Designing a minibinder against an anti-anti-sigma factor from Methanoregula

The target, an anti-anti-sigma factor from Methanoregula: MALEVSRDNETIIIVIPSRFDANNAPDSEKEIKTLLAGKPAKVVLDFSATDYIASAGLRVLLVVTRDQMKAGGKVALAGIRPQVLKVFEMAGFTSIFTICANRDEAIRKIS

The starting binder, 81 residues long: EELLERLLRFFENEENQKRFEREQRRLIEEYSRENGVDAEEYIKIFFDGAPPKNEEQARFFQKLLKYMADYFKKKLKKELQ

Predicted structure:
Amino acid sequence: MALEVSRDNETIIIVIPSRFDANNAPDSEKEIKTLLAGKPAKVVLDFSATDYIASAGLRVLLVVTRDQMKAGGKVALAGIRPQVLKVFEMAGFTSIFTICANRDEAIRKIS
Amino acid sequence: EELLERLLRFFENEENQKRFEREQRRLIEEYSRENGVDAEEYIKIFFDGAPPKNEEQARFFQKLLKYMADYFKKKLKKELQ
């Protein structure tokens, strides 16, 4: 299943699916890497439709963010639902990611 | 930055991914047992995305999530020192 991607000016918005786990995380990682092509970008990862994330999905978020930090880009996470936010807390993500309430806030934060 | 790389090294390891999920399951089982509720119901909600059957389950599930997050936050803090 292909990721939903849109743009707001120079910001790339990638919609994370309802479940982000071992079944789709490797393909999603491949799509994101091809889309960004190792170049610095302003990226919003939109979790507003996401109900569940597993370890395989958590790994992809770390890779994308690490790659953008090294390339000089920026990444923000938006629209995270309460259960997924708790999983991020369990994994230690809240101290390392820019987390915003919604897509518009995320776009402004990394503009 | 250094924390990001440490977490990436952790989650790149499939055994660590399994250990993380196993610990999540263990906490659900432990907390459910201590509170006299059926752990399998909450495992389905947490891992399988099953909706809570009623408000009582939904409220318990929120308490469970907080318990788990607090546990991992404390564990992570010790491991970084």

The site on the target is mostly helical. One stretch runs from S55 to M69 and includes L58, L62, R59 and R66. Another runs from Q83 to A91, followed by a loop carrying F93 and I96. The binder meets this surface with four helices. All structures here are computed, and every statement about binding is a prediction drawn from a modelled interface. Each mutant is compared with the baseline, the best design so far, which at first is the starting binder. Substitutions always refer to the binder.

1. E21->N has a negative predicted effect. In helix 2, the glutamate grazes target A54 and S55, while the shorter, neutral asparagine brushes only S55. Lost reach or charge may matter, though such faint contacts explain little. The baseline keeps E21.

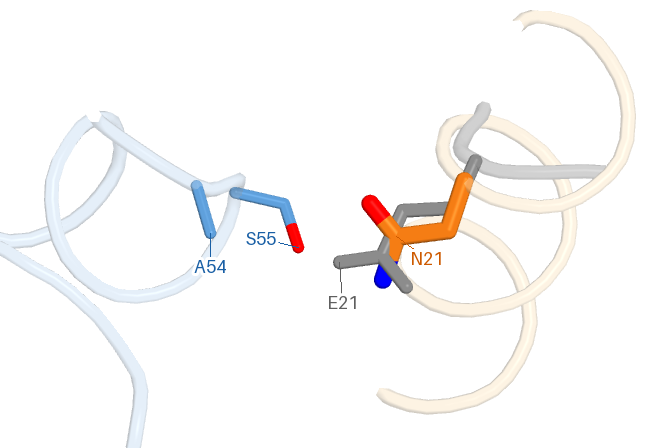
E21->N beside target A54 and S55, with the old side chain in gray, the new one in orange and target residues in blue. In every panel, a dashed line is a polar contact in that particular model; the description keeps to bonds found in a majority of the models.

2. L7->A leaves predicted affinity about the same. This helix 1 leucine lies against target L62 and F93, and alanine retains only L62. Binder F11 picks up the contact with F93, which may compensate, while binder E5 loses its salt bridge to target R66. With no clear gain, L7 stays.

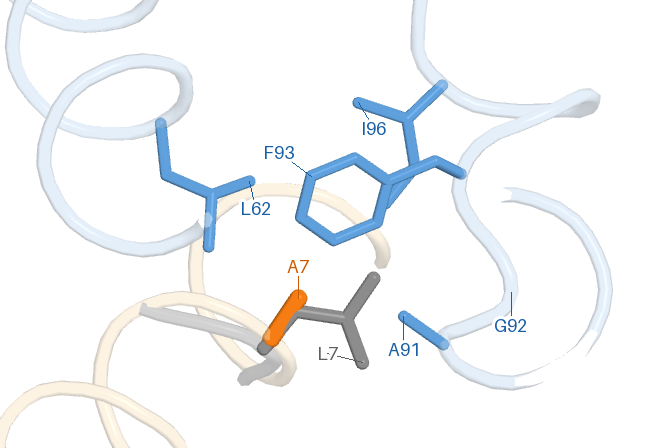
L7->A with target L62, A91, G92, F93 and I96.

3. F20->K is much less likely to bind, by the model. From helix 2, the phenylalanine rests on a hydrophobic patch made of target L58, M90 and A91. The lysine mutant cannot be placed reliably on the target. A likely reason is that it removes a broad nonpolar ring and brings a charge to a surface with nothing to neutralize it.

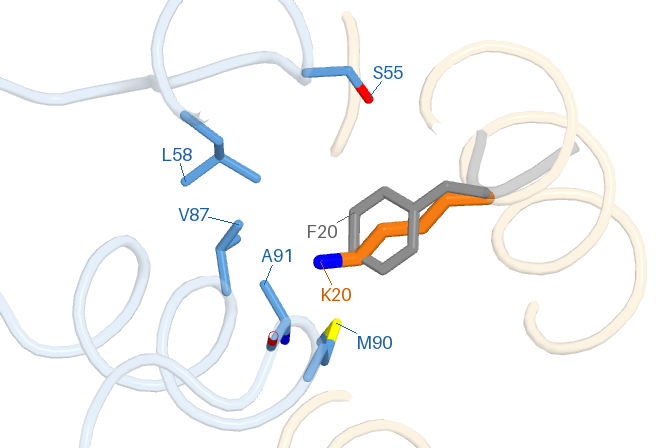
F20->K laid onto the earlier design's pose, near target L58, V87, M90 and A91.

4. K66->D makes the modelled interaction stronger. The lysine, in helix 4, has no lasting contact with the target, whereas aspartate forms a salt bridge with target K86. Reversing the charge plausibly replaces repulsion between two lysines with attraction. This mutant becomes the baseline.

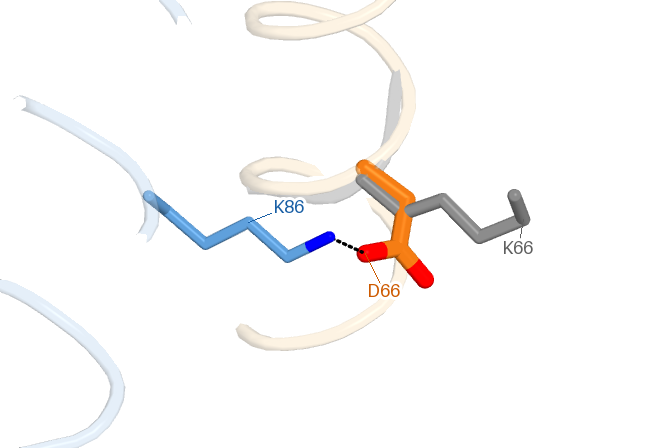
K66->D with target K86.

5. K73->Y lowers predicted affinity. Neither side chain at this helix 4 position engages the target consistently. Elsewhere, binder F47 loses its contact with target Y52, but the contacts offer no direct explanation for the decline. The substitution is dropped.

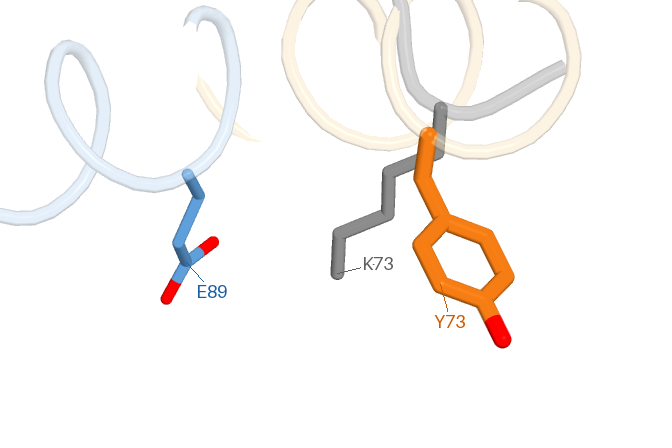
K73->Y near target E89.

6. With L3->F + L8->Y + M68->L, the modelled interaction gets much weaker. Each new residue keeps its predecessor's target partners: I96 for position 3, L62, V63 and R66 for position 8, and M90 for position 68. However, binder E12 loses target R59, binder Q17 loses its backbone hydrogen bond to target S55, and binder F20 loses target L58. The new shapes may shift how the helices sit, but no single substitution can be blamed.

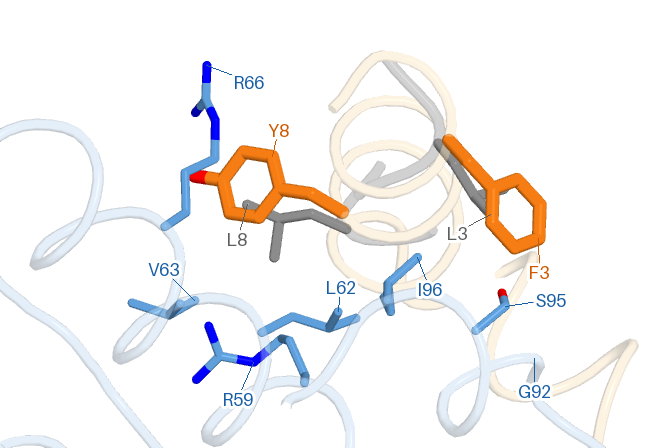
L8->Y and L3->F with target residues including L62, V63, R66 and I96.

7. E5->K + E12->D + E21->Y has a strongly negative predicted effect. K5 gives up the salt bridge to target R66 and puts a positive charge near that arginine. D12 forms a salt bridge with target R59. In the current baseline E21 hydrogen-bonds to target S55, including its backbone, but tyrosine loses these bonds and only skims target Y52. The changes at 5 and 21 are both plausible causes.

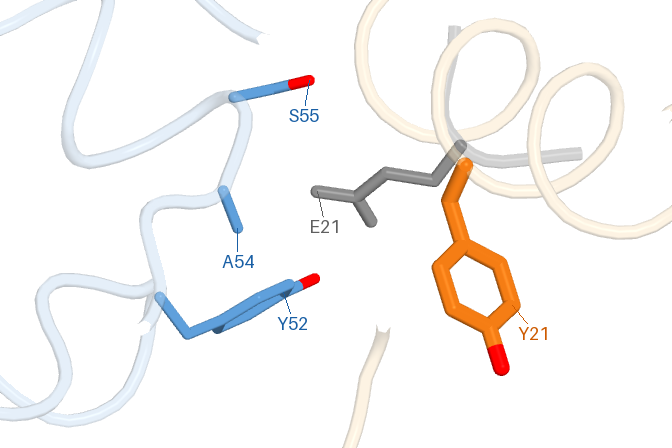
E21->Y with target Y52, A54 and S55.

8. E12->D alone has a neutral predicted effect. Glutamate in helix 1 leans against target R59, and aspartate turns that contact into a salt bridge. A new ion pair need not help, perhaps because its charges must give up favorable interactions with water. The result also suggests that the previous mutant suffers mainly from its other substitutions. E12 stays.

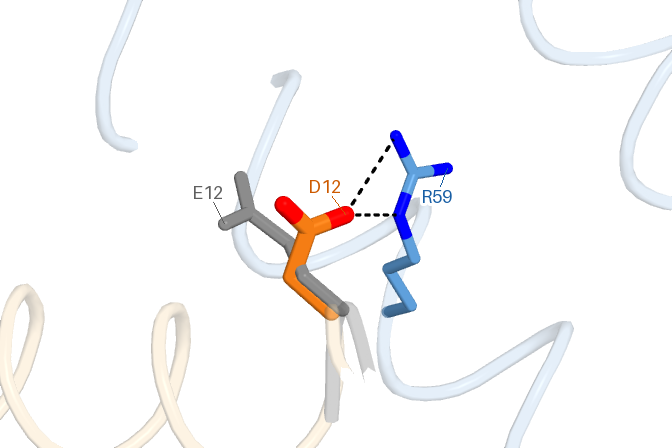
E12->D with target R59.

9. For F11->L + Q62->R + F72->L, predicted affinity is far lower. The helix 1 phenylalanine spans target S55, L58, R59, L62 and A91, while leucine reaches only R59 and F93. In helix 4, R62 loses the glutamine's light contact with target K86, and L72 only grazes target M90, where the ring sat firmly. Shrinking two aromatic residues probably loosens the hydrophobic fit, although this mutant cannot separate the three effects.

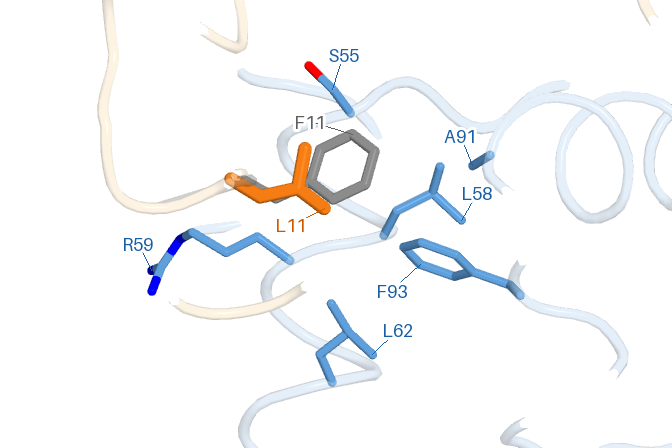
F11->L with target S55, L58, R59, L62, A91 and F93.

10. F46->H is less likely to bind, by the model. This helix 3 residue keeps its backbone hydrogen bond to target Q83, and neighboring binder I45 adds another. Yet histidine loses the phenylalanine's contacts with target V87 and M90. The smaller, more polar ring seems a poorer match for those nonpolar side chains, so F46 is retained.

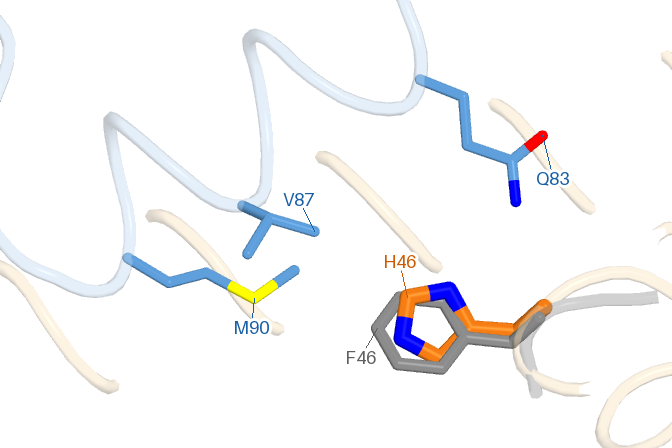
F46->H with target Q83, V87 and M90.

11. F11->V makes the modelled interaction much weaker. Valine still meets target R59 and L62 but no longer reaches S55, L58 or A91. Binder L7, E12 and Q17 lose contacts as well. As a lone substitution, it shows the importance of position 11: being hydrophobic is apparently not enough without the size and shape to cover the patch.

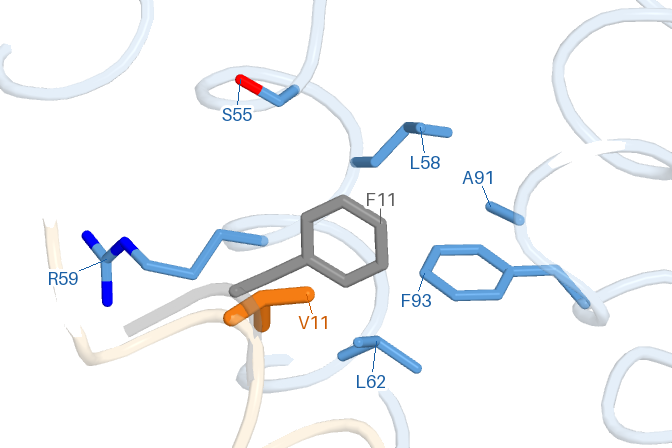
F11->V with target S55, L58, R59, L62, A91 and F93.

12. L3->K + L4->F + A69->I leaves the binder about as likely to bind, by the model. K3 keeps target I96 and adds a hydrogen bond to target S95. In helix 1, F4 extends the leucine's contacts with target T65, R66 and I96 to L62, M69 and F97. I69 presses on target K86, E89 and M90, which alanine only brushes, while binder L65 loses target Q83. The added contacts bring no net benefit, and the baseline stands.

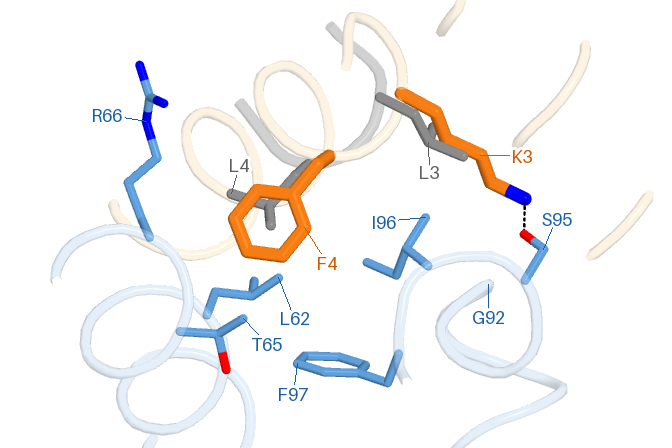
L4->F and L3->K with target residues including L62, T65, R66, S95, I96 and F97.

13. L4->F + R25->E + K73->R raises predicted affinity. F4 again widens its reach to target L62, M69 and F97. Positions 25 and 73 have no persistent target contact before or after. Binder L7 gains target G92 and binder F11 gains target F93, though the salt bridge from binder E5 to target R66 disappears. Fuller hydrophobic packing is an attractive explanation, but F4 is also present in the neutral mutant 12, so it cannot take sole credit. All three substitutions enter the baseline.

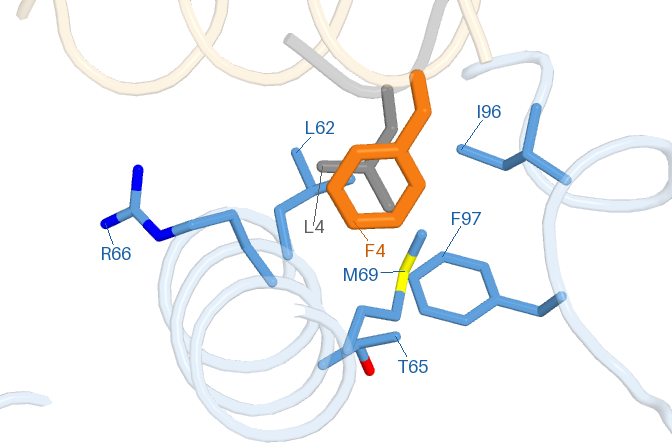
L4->F with target L62, T65, R66, M69, I96 and F97.

14. The predicted effect of F11->L + E12->D + Q17->M is strongly negative, and the model finds no dependable arrangement for the complex. The substitutions remove the ring at 11, shorten the acid beside target R59, and replace the helix 2 glutamine that contacts target S55. Since E12->D alone is neutral and F11->V alone is very costly, losing the ring is the leading suspect, though M17 may contribute.

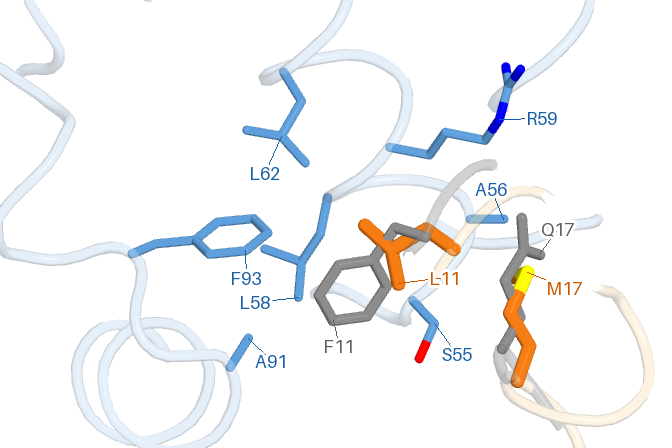
F11->L and Q17->M with target residues including S55, A56, L58, R59 and L62.

15. F11->D + L65->F + F72->I is far less likely to bind, by the model, and its position on the target is again uncertain. Aspartate puts a small charged group where the ring covers target L58, L62, A91 and F93. The other substitutions reshape helix 4, where L65 meets target Q83 and K86, and F72 meets target M90. The result fits the other position 11 mutants, but the helix 4 changes may share the cost.

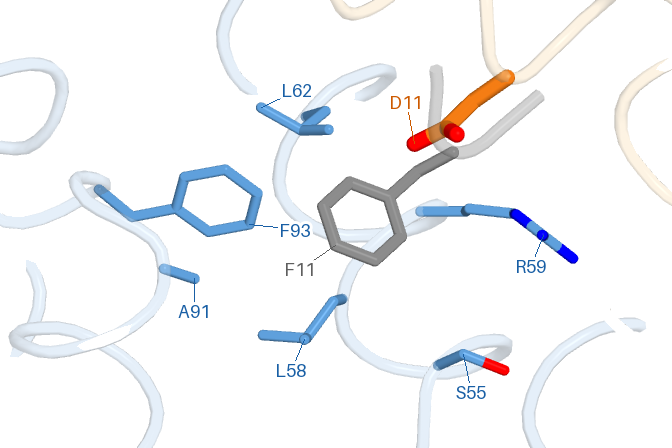
F11->D with target S55, L58, R59, L62, A91 and F93.

16. E12->L leaves the modelled interaction essentially unchanged. Leucine lies against target R59 as glutamate does, presumably along the arginine's nonpolar stem, while binder Q17 loses its backbone hydrogen bond to target S55. Together with E12->D, this suggests that position 12 does not depend on an acidic charge. The baseline keeps E12.

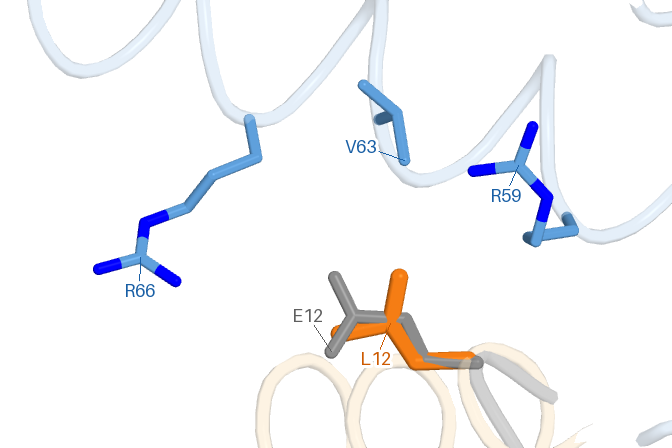
E12->L with target R59, V63 and R66.

The best design overall is mutant 13, which carries L4->F + R25->E + K66->D + K73->R relative to the start. Its predicted affinity is much higher than the starting binder's, and the model is confident in its interface.

The final sequence: EELFERLLRFFENEENQKRFEREQERLIEEYSRENGVDAEEYIKIFFDGAPPKNEEQARFFQKLLDYMADYFRKKLKKELQ

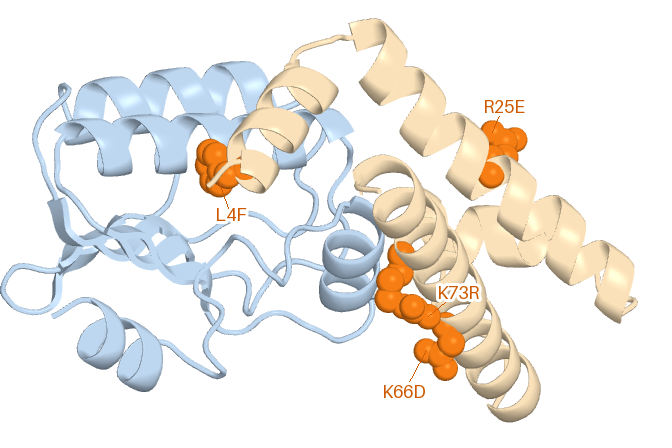
The final complex, with the target in pale blue, the binder in pale orange and side chains that differ from the start as orange spheres.

Against this target, the predictions favor large nonpolar rings over the hydrophobic surface around target L58, L62, V87, M90, A91 and F93. Binder F11, F20 and F46 have the clearest support, since replacing any one alone lowers predicted affinity. F4, reaching toward target I96 and F97, and F72, on target M90, fit the same pattern, but their evidence comes only from combined substitutions.

Around that core, the predictions favor aspartate at binder position 66, opposite target K86, and glutamate at 21, where it can hydrogen-bond to target S55. Position 7 tolerates alanine, and position 12 accepts aspartate or leucine. They disfavor a smaller side chain at 11, a positive charge at 20, a polar ring at 46 and, for unclear reasons, tyrosine at 73. An extra salt bridge or hydrogen bond is no guarantee of a predicted gain, especially if hydrophobic contact is lost along the way.